A minibinder against a transcriptional regulator

A tryptophan sits in a loop of our target, a transcriptional regulator, at a site that also offers leucines, acidic side chains and several arginines. Facing it are the third and fourth helices of a 90-residue minibinder. Every structure and outcome here comes from computation, so the effects are plausible predictions that no measurement has checked.

The target: MTSPAPLPSRLIGVTDRIPPSLSLLRGPSQGAVRLPLRLAWSGLTEFDVADARQRLTLYRTLMDCGQLDDIVRYVNAALFRRDWPRIRRLTARRVVAVWERRLPELTA

The starting binder, our first lead: SEEDFDRILEEIAKKARGEKDVEEAKFLILDFLIEIDSEKLSESLKKHIRRVAREMKRNYSEAISEMELEDAISFISDYLRASVKQFLRQ

This is the structural model for those sequences.
Amino acid sequence: MTSPAPLPSRLIGVTDRIPPSLSLLRGPSQGAVRLPLRLAWSGLTEFDVADARQRLTLYRTLMDCGQLDDIVRYVNAALFRRDWPRIRRLTARRVVAVWERRLPELTA
Amino acid sequence: SEEDFDRILEEIAKKARGEKDVEEAKFLILDFLIEIDSEKLSESLKKHIRRVAREMKRNYSEAISEMELEDAISFISDYLRASVKQFLRQ
Repeated sequence: MTSPAPLPSRLIGVTDRIPPSLSLLRGPSQGAVRLPLRLAWSGLTEFDVADARQRLTLYRTLMDCGQLDDIVRYVNAALFRRDWPRIRRLTARRVVAVWERRLPELTA
Repeated sequence: SEEDFDRILEEIAKKARGEKDVEEAKFLILDFLIEIDSEKLSESLKKHIRRVAREMKRNYSEAISEMELEDAISFISDYLRASVKQFLRQ
């Protein structure tokens, strides 16, 4: 097994945005989430966390655009862990590798 | 209306499932929506759909190319439905 390649320069900030443990996540497990406009490039600002499809879009948006504080604030640990198999199918392999390396809990 | 867009989207998704070139099929919905033109949709809604589809293609091309076909169809469809739904509430 070969070591993974170094991260490209445009991905350097990605690991700094990933919490070092799922235990830091404080997001709600139900109810509505409203994102700040700086994260809402498509116009999608409101998400029902109980709705699996809306939650998937929310978490993908936070992975793409969120800072560490955004991810801590809006992502729920249990739901993210439960959603991860679906999230990883929808995420570029390079990004998945970075998240799984930082958070080995996602593959436990 | 939201129902009109849903119908258009389901028709495009059906065409994507029938496309023999799987790599082309993964992007068929976005490529259609970038140039959407239907008398059933308002001009402002069409402009919104075109913008979001272009941005999805720019931002998610690598991810979409690595998805299975049904995952790509679902991802694109769910995103655009949610975006249109919120656009129409404003």

In helix 4, binder Gln86 rests against target Leu44 and hydrogen-bonds to the backbone of Thr45 and Glu46. If Gln86Lys were made, would we expect it to lose grip? Yes, its predicted grip loosens greatly, and no reliable binding arrangement emerges. Lysine probably cannot reproduce the hydrogen bonds of an amide, which both donates and accepts.

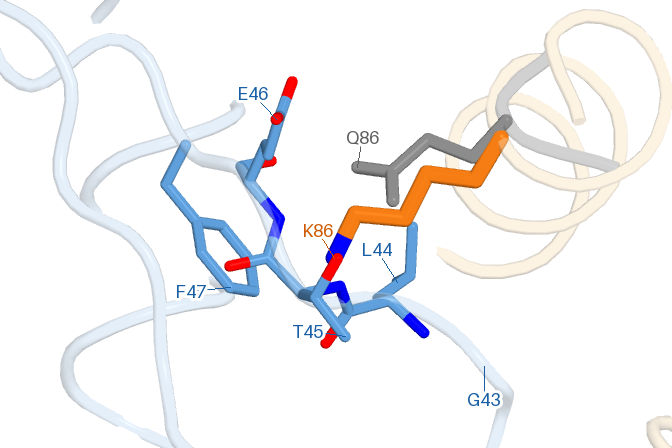
Gln86Lys laid onto the earlier pose near target residues Gly43 to Phe47, with the old side chain gray, the new one orange and the target blue. These views use one predicted model apiece and draw its polar contacts as dashes; the text follows the consensus of the predictions, so the two can differ.

Binder Met67, in the loop between the two helices, leans on target Leu90. Suppose we consider ordering Met67Trp: should it bind better or worse than the current lead? Far worse, says the prediction. Its placement becomes uncertain, perhaps because a rigid indole cannot fit where flexible methionine does.

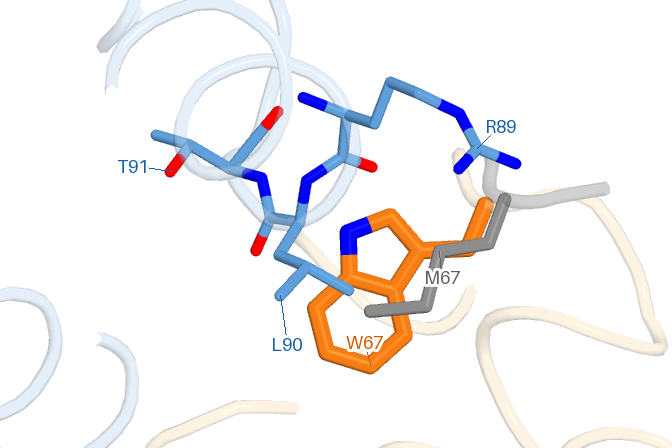
Met67Trp beside target Arg89, Leu90 and Thr91.

The binder's Arg89, at the end of helix 4, forms a salt bridge with target Glu46. Can you tell me whether Arg89His is predicted to bind more tightly or more loosely? Neither; it does about as well, and the current lead stays. Histidine makes no lasting target contact, which suggests that this bridge contributes little.

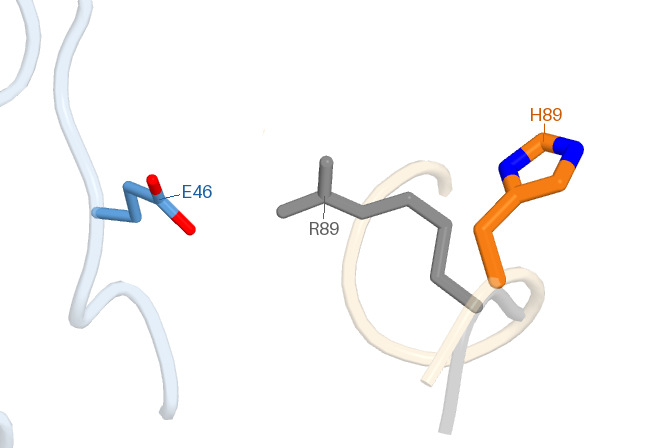
Binder Arg89His with target Glu46.

Binder Asn59, in helix 3, just grazes the target's tryptophan, Trp41. Does Asn59Asp bind more tightly in the model? No, predicted binding is much weaker, with no dependable pose. One possible reason is repulsion between the new negative charge and target Asp64.

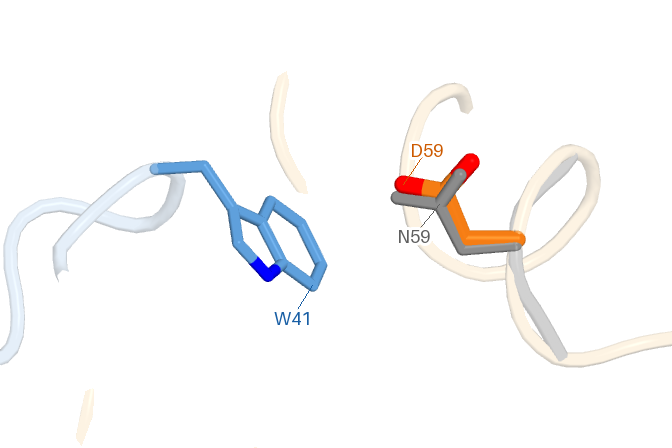
Asn59Asp laid onto the earlier pose beside target Trp41.

Further along helix 3, binder Glu66 lies against target Arg93 and hydrogen-bonds to its backbone. Would Glu66Trp be expected to lose its hold? Yes, the computed hold weakens sharply, and the binder finds no convincing position. Tryptophan probably forfeits that hydrogen bond while adding awkward bulk.

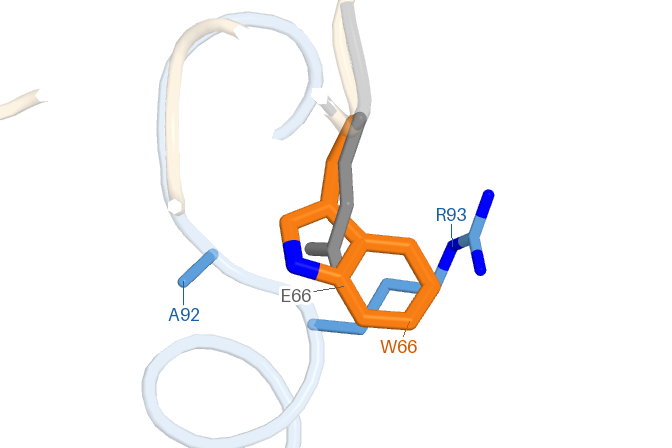
Glu66Trp laid onto the earlier pose near target Ala92 and Arg93.

Return to binder Gln86, with its backbone hydrogen bonds and its contact with target Leu44. Should we expect better or worse binding from Gln86Leu? Worse; predicted binding drops steeply, leaving no trustworthy pose. Leucine might suit Leu44, but its side chain cannot hydrogen-bond, so both replacements point to the amide as the useful feature.

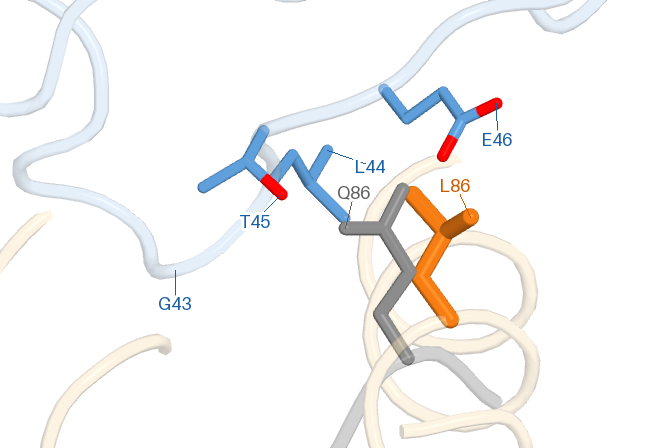
Gln86Leu with target Gly43, Leu44, Thr45 and Glu46.

Binder Glu55, in helix 3, lies against target Trp41. Would you say Glu55Met is modelled to bind more tightly or more loosely? Neither; it fares about the same and is not kept. Methionine still meets the ring, so the contact seems to depend more on side-chain carbons than on charge.

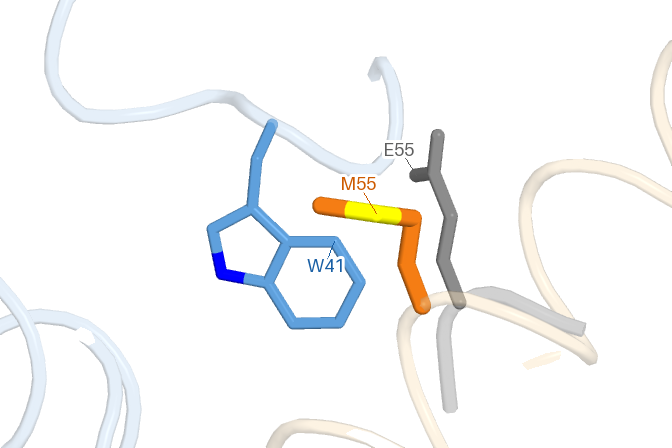
Glu55Met beside target Trp41.

In helix 4, binder Asp71 makes a salt bridge with the target's Arg89 and touches its Leu90. Is Asp71Gln predicted to bind more tightly than the current lead? No, far more weakly, and its docking is uncertain. Neutral glutamine cannot keep the charge pairing, which probably matters here, although its extra length may also hurt.

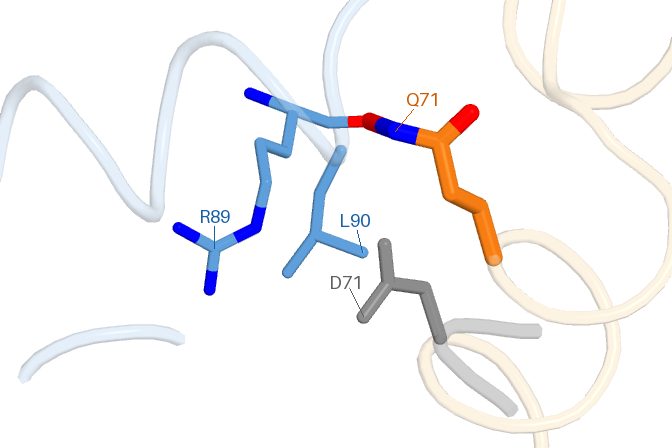
Asp71Gln with target Arg89 and Leu90.

Binder Tyr79, midway along helix 4, nestles among target Trp41, Ser42, Leu44 and Thr57, hydrogen-bonding to Ser42. Would Tyr79His lose grip in the model? No, its predicted grip tightens, and this candidate becomes the current lead. Histidine keeps the hydrogen bond and the same neighbors except Leu44. A smaller polar ring may fit more comfortably, though the contacts alone do not explain the gain.

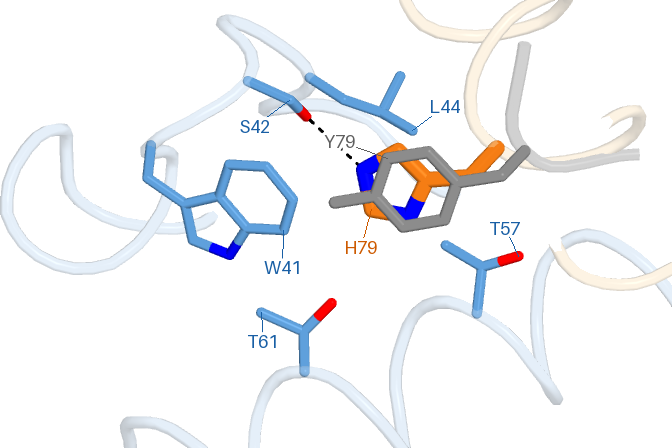
Tyr79His among target Trp41, Ser42, Leu44, Thr57 and Thr61.

Next door, binder Asp78 forms a salt bridge with target Arg53 in the starting design but only brushes it in the current lead. If we ordered Asp78Thr, should we expect better or worse binding? Much worse, by the prediction. Threonine makes glancing contact with target Arg53 and Thr57. Such faint contacts hardly explain so large a drop, though losing a negative charge near the arginine may contribute.

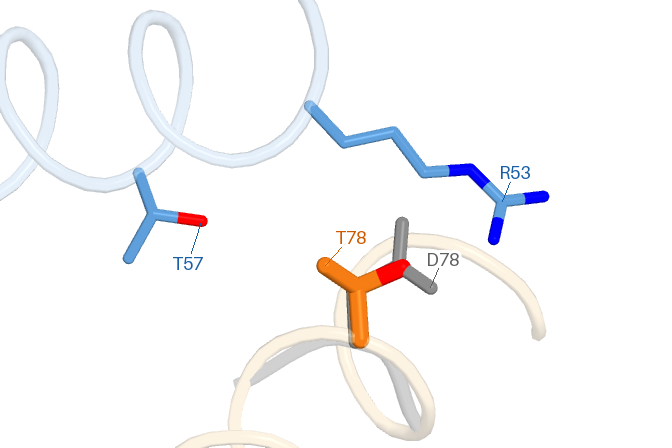
Asp78Thr near target Arg53 and Thr57.

One turn along helix 4, binder Ala82 touches target Leu44. Can anyone say whether Ala82Leu should bind more tightly or more loosely? More tightly, in the model, so it joins His79 in the current lead. Leucine reaches target Phe47 and Gln54 as well as Leu44, and binder His79 and Ser83 now meet Leu44 too. The added packing apparently outweighs a lost hydrogen bond between binder Gln86 and target Thr45.

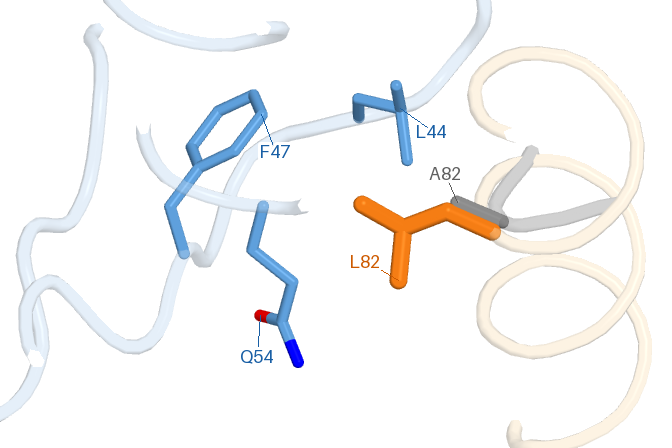
Ala82Leu with target Leu44, Phe47 and Gln54.

Back in helix 3, binder Glu62 contacts target Ala92 and Arg94, forming a salt bridge with the latter. Does Glu62Gln tighten predicted binding? No, it is essentially unchanged, and we keep glutamate. Glutamine retains only the Ala92 contact, so this bridge appears dispensable.

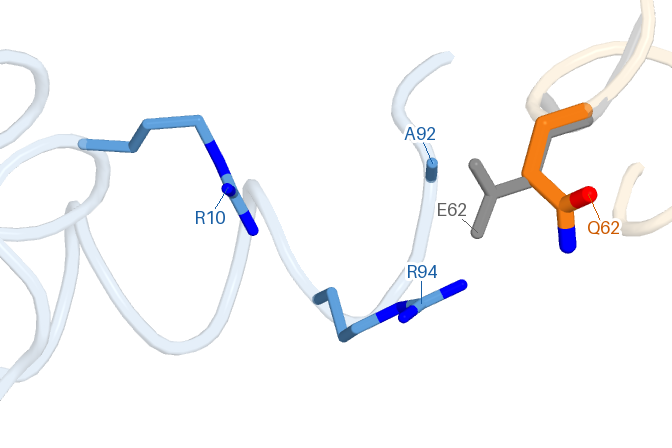
Glu62Gln with target Arg10, Ala92 and Arg94.

Binder Asp21 sits in a loop and has no persistent contact with the target. Would Asp21Asn loosen the predicted grip? No, it stays about the same, and the mutation is left behind. Asparagine finds no stable partner on the target either, presumably because it is too far away.

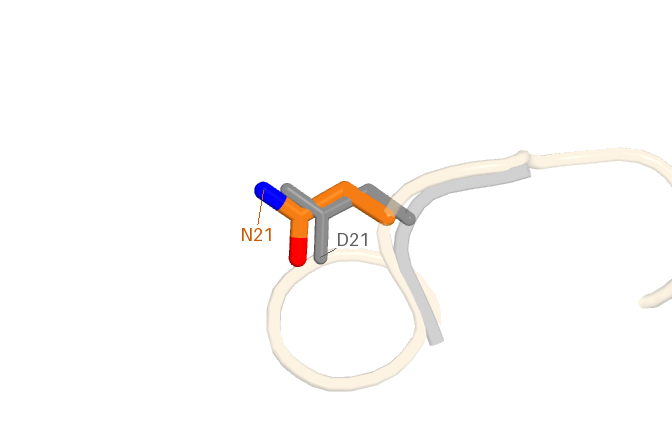
Asp21Asn, with no target residue close enough to draw.

Consider binder Asn59 again, still only skimming target Trp41. If we ordered Asn59Arg, should it bind better or worse than the current lead? Better; predicted binding improves, and the mutation is carried forward with His79 and Leu82. Arginine lies against Trp41 and forms a salt bridge with target Asp64. Attraction to that acid would explain why a positive charge helps where a negative one hurts, and the longer reach probably helps too.

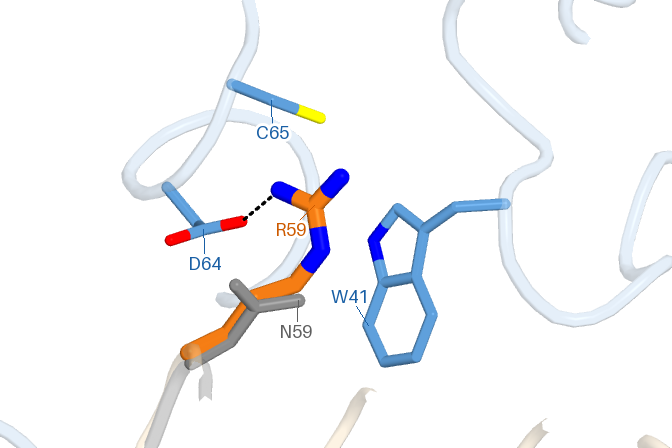
Asn59Arg with target Trp41, Asp64 and Cys65.

Binder Met56, also in helix 3, presses on target Trp41. Would you expect Met56Leu to bind more tightly or more loosely? Neither; predicted binding is similar, and the current lead stands. Leucine keeps the contact, suggesting that either hydrophobic side chain serves. Elsewhere, binder Glu62 gains a salt bridge with target Arg10 and binder Gln86 settles against target Glu46, without evident benefit.

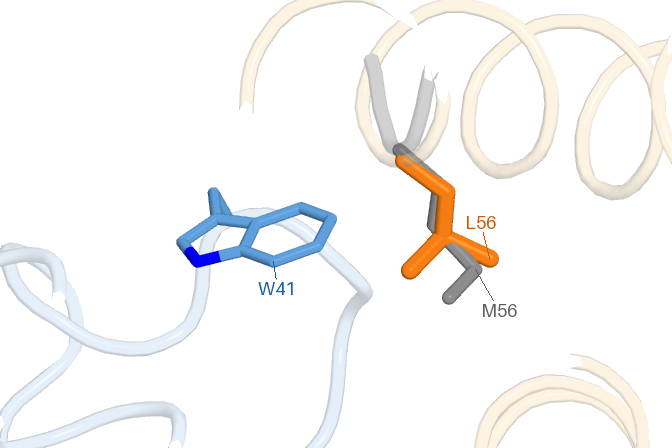
Met56Leu beside target Trp41.

Binder Ala63, in helix 3, sits against target Thr91 and Ala92. Is Ala63Asp computed to bind more tightly? No, about equally, so alanine stays. Aspartate keeps both contacts, adds salt bridges with target Arg10 and Arg60, and hydrogen-bonds to the Ala92 backbone. Binder Glu62 also pairs with Arg10, and binder Glu66 meets Ala92. The cost of stripping water from a carboxylate may cancel these gains.

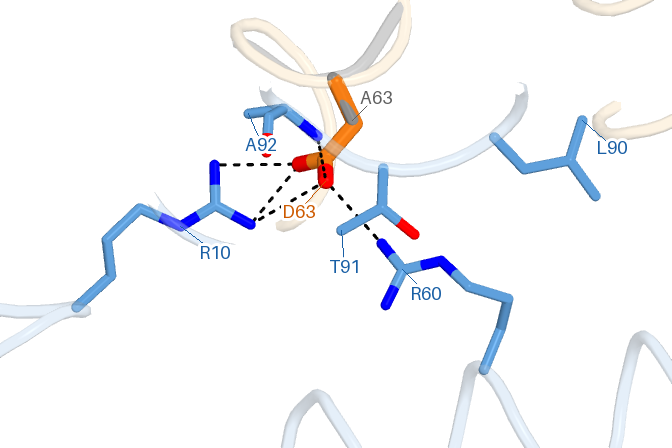
Ala63Asp among target Arg10, Arg60, Leu90, Thr91 and Ala92.

Binder Glu19 is a loop residue without a regular partner on the target. If Glu19Asn were made, would its expected grip slip? No, it holds about level, and the mutation is not adopted. Asparagine also stays clear of the target, which probably explains the indifference, although binder Glu66 gains a salt bridge with target Arg93.

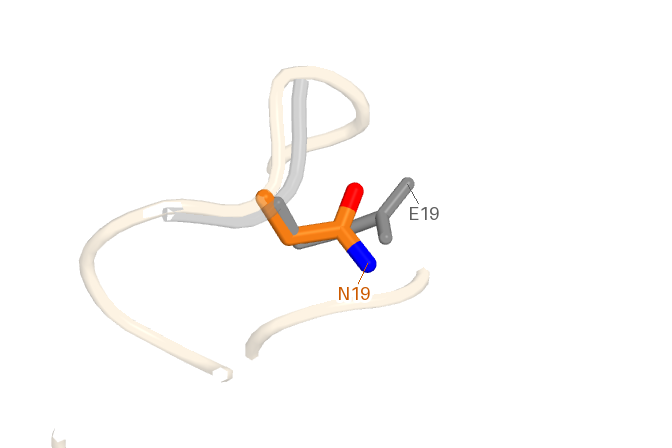
Glu19Asn, with no target residue near enough to show.

The best candidate overall is Asn59Arg + Tyr79His + Ala82Leu, predicted to bind far better than the start, with a confidently modelled interface.

Its sequence: SEEDFDRILEEIAKKARGEKDVEEAKFLILDFLIEIDSEKLSESLKKHIRRVAREMKRRYSEAISEMELEDAISFISDHLRLSVKQFLRQ

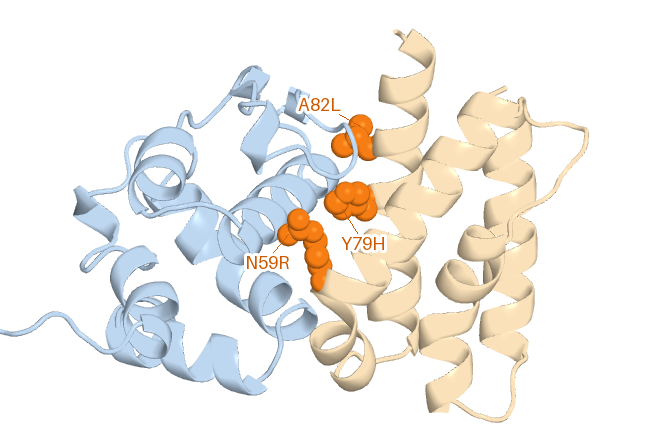
The final complex, with the target pale blue, the binder pale orange and the side chains of Asn59Arg + Tyr79His + Ala82Leu as orange spheres.

So what does this target want from a binder? Around target Trp41, the predictions favor side chains that lay carbon against the ring: glutamate or methionine at binder position 55, methionine or leucine at 56, and an arginine at 59 that also reaches target Asp64. Along helix 4, they favor histidine at 79 to hydrogen-bond with target Ser42, leucine at 82 to cover target Leu44 and Phe47, and glutamine at 86 to engage the target backbone. They also favor keeping binder Glu66, Asp71 and Asp78 opposite target Arg93, Arg89 and Arg53, and flexible Met67 against target Leu90.

The predictions argue against aspartate at binder position 59, tryptophan at 66 or 67, glutamine at 71, threonine at 78, and lysine or leucine at 86. Salt bridges from binder positions 62 and 89 appear optional, and new ones from 63 bring no predicted gain, so each charge pair has to be judged by where it sits.